# Substitutions in a minibinder against a FeoC domain protein

The target was the bacterial transcriptional regulator HTH-type FeoC domain-containing protein.

Target sequence: MILRDIADCLQQQQRMTGRELARQFQTSEDAIDAMIGVWMRKGRVRKVSAGGCSGSCCGQRSEIYYEWQPEGLIGFIQKN

Starting binder: SMKELFKQLANLSPEEFKEGAKRAADLLEEEGYSDIAAEARRLARIVLELAKENPEDFERDQRLFASFLLSAVELN

A model of the two together, with the target as the first chain:
């Protein structure tokens, strides 16, 4: 089942880009993000966007990473 | 049953899929799965856009959508 397979993959690798996940599961990066939304709402996955440049003409592509969150850290890590 | 509807989504034309996915999202929201319904609506839109660009992949993509719905309900 796709959501379990995504979770198992992230648990093993700890962190994967949206590009890597899209290749692994033979879908688009947007589809990966939509499906991972379920895990993010449960606090099991954190989405990180490594930024491009502000104010410069850098051609570097930003990457979206997904990180698996250990169950016991979800409420503890949030400093609110 | 909700699971039977989700399984049927894997074998539809793009036009039928559009209606079936809307019904699936509406049913999820009615059953209290509003977070899943939001993601389902987004994923269905992505699948339909991909069908315009790569029609040969649609059968695979609709199966992915059905798997997503079944997975999401089982986690809750």
């Amino acid at each position: 089942m796709i959501l379990r397979d995504i979770a198992d993959c992230l648990q093993q690798q700890q962190r994967m880009t949206g590009r890597e996940l899209a290749r692994q599961f033979q879908t688009s990066e947007d589809a990966i993000d939509a499906m991972i939304g379920v895990w993010m709402r449960k606090g099991r996955v954190r989405k990180v966007s490594a930024g491009g440049c502000s104010g410069s003409c850098c051609g570097q592509r930003s990457e979206i990473y997904y990180e698996w969150q250990p169950e016991g850290l979800i409420g503890f890590i949030q400093k609110n | 049953s909700m699971k039977e509807l989700f399984k049927q989504l894997a074998n539809l034309s793009p036009e039928e899929f559009k209606e079936g996915a809307k019904r699936a999202a509406d049913l999820l929201e009615e059953e209290g799965y509003s977070d899943i319904a939001a993601e389902a609506r987004r994923l269905a839109r992505i699948v339909l856009e991909l069908a315009k660009e790569n029609p040969e992949d649609f059968e695979r993509d609709q199966r992915l959508f059905a798997s997503f719905l079944l997975s999401a309900v089982e986690l809750n």

All structures and outcomes were computed, so they describe predicted interface quality and were never checked by experiment.

## Aspartate in place of Ser67

Ser67, in the binder's fourth helix, lay against target Ile2 and hydrogen-bonded to its backbone. The aspartate mutant scored above the starting design and became the baseline. Asp67 kept both interactions and also reached target Met1, which probably seated the target's N-terminus more snugly.

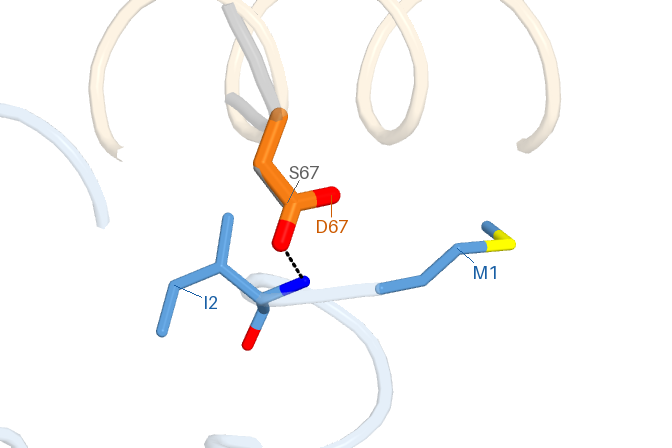
Aspartate (orange) in place of Ser67 (gray), with target Met1 and Ile2 (blue). Here and below, any dashes link polar atoms that lie close in one sampled model; the description keeps to bonds found in a majority of the models.

## Asparagine in place of Asp35, histidine in place of Arg42

In the binder's third helix, Asp35 touched target Arg41, while Arg42 touched target Ala34 and formed a salt bridge with Asp33. This mutant was inferior by the score and was dropped. Asn35 hydrogen-bonded to Arg41, but His42 kept only Ala34, so the lost salt bridge may have outweighed the new bond.

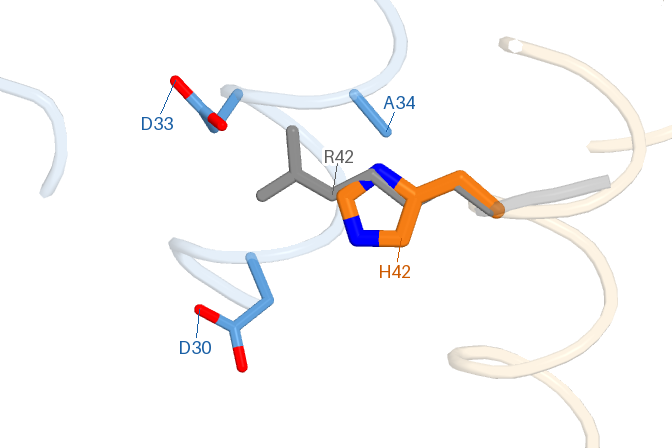
Histidine in place of Arg42, with target Asp30, Asp33 and Ala34.

## Aspartate in place of Glu39, histidine in place of Asp61

Binder Glu39, in helix 3, formed a salt bridge with target Arg41, while Asp61, in helix 4, had no stable partner. The pair scored above the baseline and was carried forward. Asp39 preserved the bridge, and His61 met target Thr27 with a hydrogen bond, although binder Asn76 lost its bond to target Lys42. Because the substitutions came together, the gain could not be assigned to either.

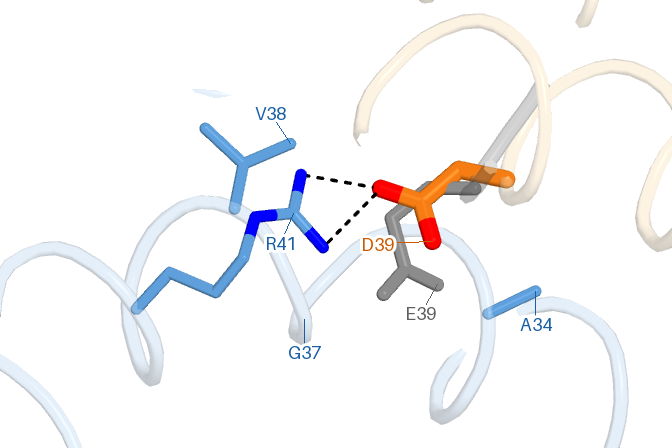
Aspartate in place of Glu39, with target Ala34, Gly37, Val38 and Arg41.

## Isoleucine in place of Leu64

Leu64, in binder helix 4, nestled against target Ile2, Thr27 and Met35. Isoleucine scored about level with the baseline and was not kept. It lost Thr27 but retained the hydrophobic partners, which apparently sufficed.

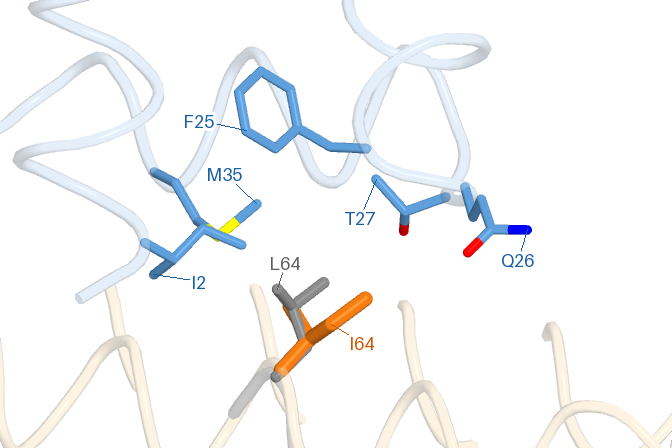
Isoleucine in place of Leu64, with target Ile2, Thr27 and Met35.

## Serine in place of Arg60

Arg60, in binder helix 4, rested on target Gln26 and hydrogen-bonded to its backbone. The score was essentially unchanged with serine, and arginine stayed. Ser60 made no lasting contact, suggesting that this interaction contributed little.

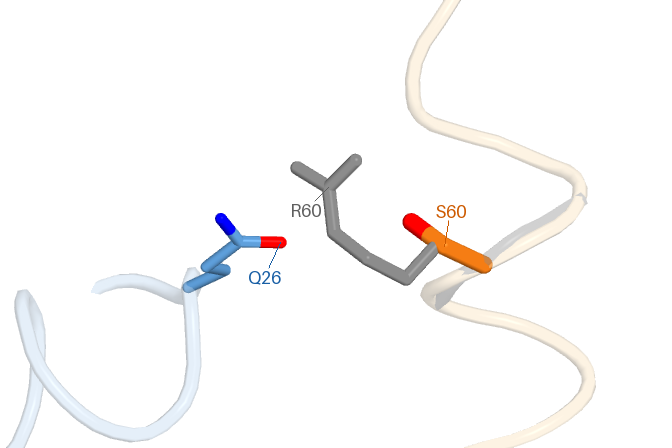
Serine in place of Arg60, with target Gln26.

## Tyrosine in place of Asp67, methionine in place of Ser71

Both original residues, in binder helix 4, touched target Met1 and hydrogen-bonded to the Ile2 backbone, and Ser71 also met target Leu3. The mutant scored below the baseline and was discarded. Tyr67 only grazed Ile2, while Met71 lay against target Leu3 and Arg4. Both backbone bonds vanished, and binder Leu64, Glu74 and Leu75 lost contacts, though Leu75 gained target Lys42. The larger side chains probably crowded the target's N-terminus.

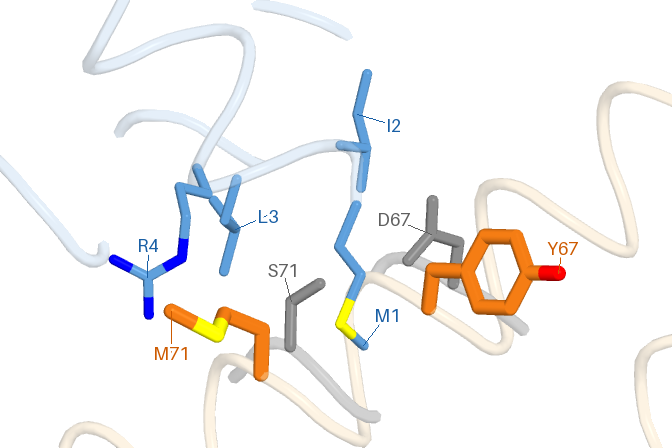
Tyrosine in place of Asp67 and methionine in place of Ser71, with target Met1 through Arg4.

## Glutamine in place of Glu74

Late in binder helix 4, Glu74 touched target Met1 and formed a salt bridge with Arg4. Glutamine scored about the same and was not adopted. It kept only Met1, so the charge pair seemed dispensable.

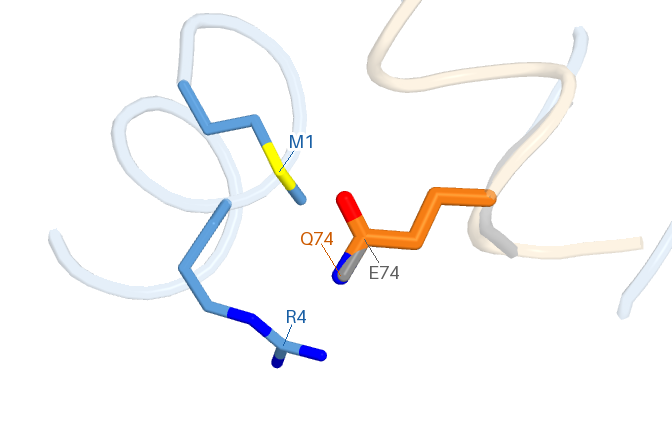
Glutamine in place of Glu74, with target Met1 and Arg4.

## Glutamine in place of both Asp39 and Asn76

Binder Asp39 paired with target Arg41, and the binder's terminal Asn76 brushed target Lys42. Neither superior nor inferior by the score, this mutant was set aside. Both glutamines made only glancing contact. Binder Ser71 moved its backbone bond from target Ile2 to Leu3, and binder Leu50 left target Ser28. The salt bridge at position 39 appeared unnecessary.

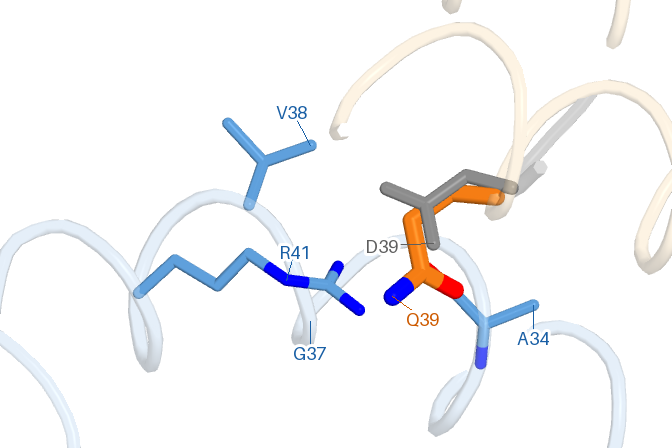
Glutamine in place of Asp39, with target Ala34, Gly37, Val38 and Arg41.

## Lysine in place of Arg42, serine in place of Asn76

Binder Arg42 bridged to target Asp33 and touched Ala34, while binder Asn76 scarcely reached target Lys42. This mutant was superior by the score and became the baseline. The binder's new Lys42 kept the salt bridge and the Ala34 contact, and Ser76 had no steady partner. The contacts did not explain the gain.

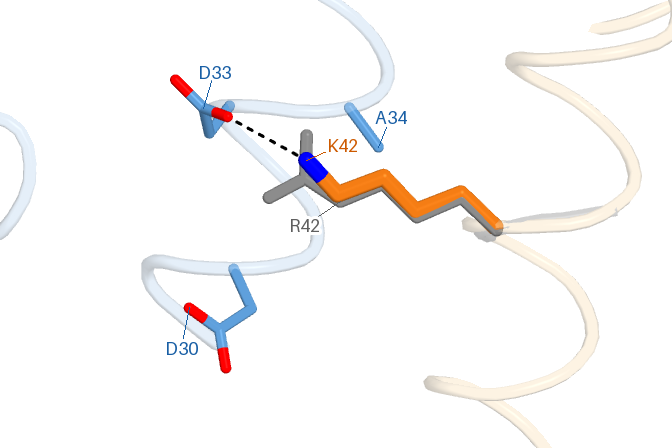
Lysine in place of Arg42, with target Asp30, Asp33 and Ala34.

## Methionine in place of Ser71

Binder Ser71 sat against target Met1 and Leu3, bonded to the Ile2 backbone. Methionine alone scored below the baseline and was rejected. It reached target Arg4 but gave up the hydrogen bond, and binder Leu43, Leu50 and Leu64 lost target Ala34, Ser28 and Thr27, respectively. Its bulk likely shifted the binder across the wider interface.

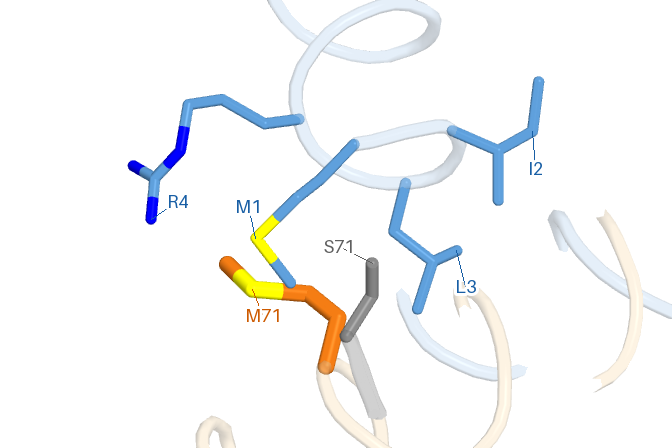
Methionine in place of Ser71, with target Met1 through Arg4.

## Isoleucine in place of Leu64, on the Lys42 and Ser76 baseline

Binder Leu64 still touched target Ile2, Thr27 and Met35. Isoleucine again scored on a par with the baseline, and leucine remained. Only Met35 stayed in contact this time, suggesting some latitude in hydrophobic shape.

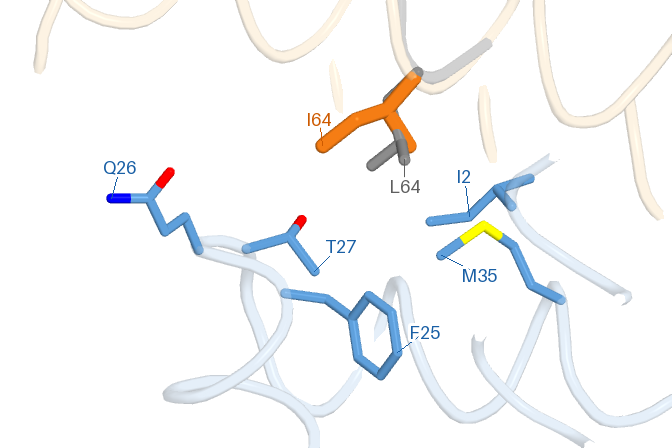
Isoleucine in place of Leu64, with target Ile2, Thr27 and Met35.

## Glutamate in place of Ser71, methionine in place of Ser76

Binder Ser71 touched target Met1 and Leu3 and bonded to the Ile2 backbone, while binder Ser76 had no regular partner. The mutant was inferior by the score, and both serines stayed. Glu71 hydrogen-bonded to the backbones of target Ile2, Leu3 and Arg4 and formed a salt bridge with Arg4, while Met76 found no lasting contact. Elsewhere, binder Leu50, Leu64 and Asp67 lost target Ser28, Thr27 and Met1, respectively. The first two losses echoed those seen with Met71, so a longer side chain here may have displaced the binder despite its extra bonds, though an effect of Met76 could not be excluded.

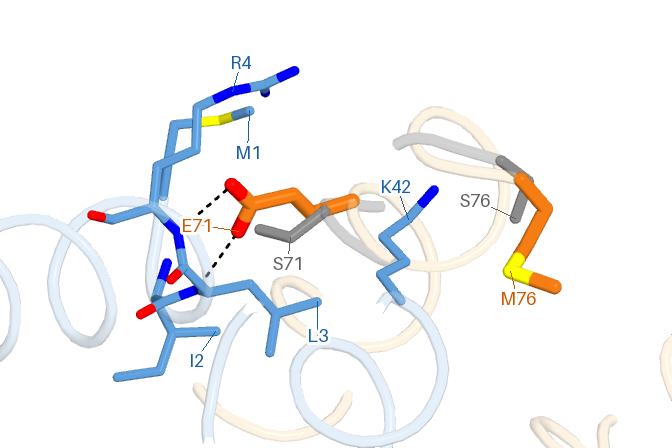
Glutamate in place of Ser71 and methionine in place of Ser76, with target Met1 through Arg4 and Lys42.

## Tyrosine in place of Leu43, asparagine in place of Asp67

Leu43, in binder helix 3, covered target Ala31, Ala34 and Met35, while binder Asp67 engaged target Met1 and Ile2. The score held about steady, and the baseline stood. Both new residues preserved those contacts, although binder His61 lost its bond to target Thr27 and binder Ser71 switched to the backbone of target Leu3. Position 43 seemed to have room for a ring, and position 67 seemed not to need a charge.

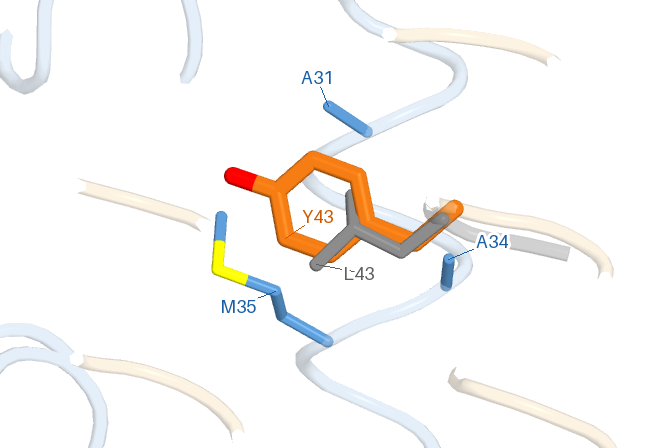
Tyrosine in place of Leu43, with target Ala31, Ala34 and Met35.

## Serine in place of His61, isoleucine in place of Phe68

In binder helix 4, His61 hydrogen-bonded to target Thr27, and Phe68 lay against target Leu3, Met35 and Val38. This mutant scored far below the baseline and was dropped. The binder could not be placed reliably on the target, so no new contacts could be read. Isoleucine may have been too small to cover the hydrophobic patch under the ring, but the two substitutions were not separated.

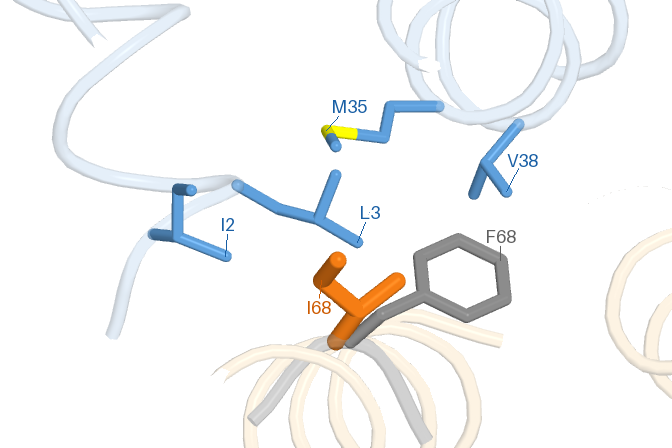
Isoleucine in place of Phe68, with target Ile2, Leu3, Met35 and Val38.

## Leucine in place of Asp39

Binder Asp39 formed a salt bridge with target Arg41. Leucine left the score much as it was, and aspartate remained. Leu39 rested on target Gly37, Val38 and Arg41, again suggesting that this position could do without a charge.

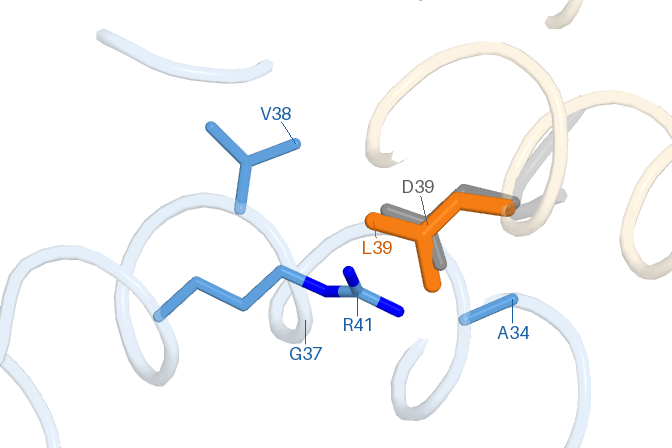
Leucine in place of Asp39, with target Ala34, Gly37, Val38 and Arg41.

## Threonine in place of Leu50, glycine in place of His61

Leu50, in binder helix 3, touched target Ser28, and binder His61 bonded to target Thr27. The pair scored roughly even with the baseline and was not kept. Neither new residue held a contact, binder Leu43 lost target Ala34, and binder Arg60 lost its bond to target Gln26. These contacts seemed expendable, which pointed to position 68 as the likelier cause of the large drop with Ser61 and Ile68.

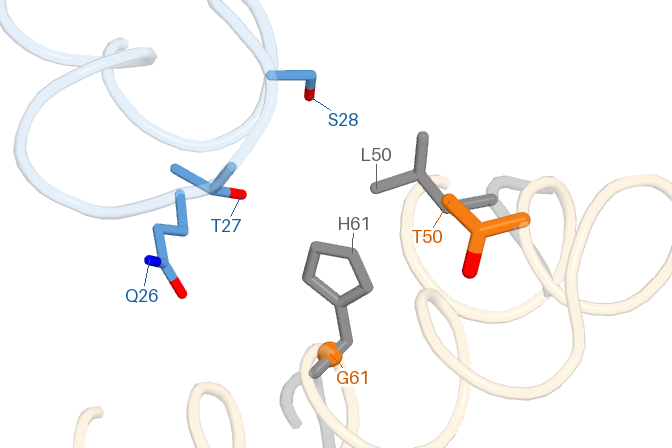
Threonine in place of Leu50 and glycine in place of His61, with target Gln26, Thr27 and Ser28.

## The design with Asp39, Lys42, His61, Asp67 and Ser76

The last baseline, carrying these five substitutions, was the best overall. It scored far above the starting design, and its interface was predicted with confidence.

Final binder: SMKELFKQLANLSPEEFKEGAKRAADLLEEEGYSDIAADARKLARIVLELAKENPEDFERHQRLFADFLLSAVELS

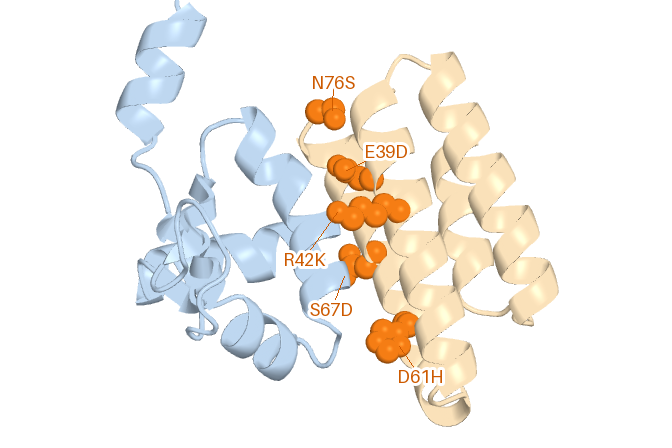
The final complex, with the target in pale blue, the binder in pale orange and the substituted side chains as orange spheres.

The predictions favored a hydrophobic core of binder Leu43, Leu64, Phe68 and Leu75 over the patch around target Ile2, Leu3, Met35, Val38 and Trp39. The aromatic ring at 68 looked the most important to keep, while 43 accepted tyrosine and 64 accepted isoleucine. At the target's N-terminus they favored short polar side chains able to bond to its backbone: aspartate or asparagine at binder position 67 and serine at 71. They also favored lysine or arginine at binder position 42, opposite target Asp33.

Binder positions 39, 60 and 74 tolerated losing their polar interactions, and 50 and 61 tolerated smaller residues. The changes to avoid, by these predictions, were a long side chain at 71 and, on evidence from paired substitutions only, a bulky ring at 67, a lost positive charge at 42 and a smaller residue at 68.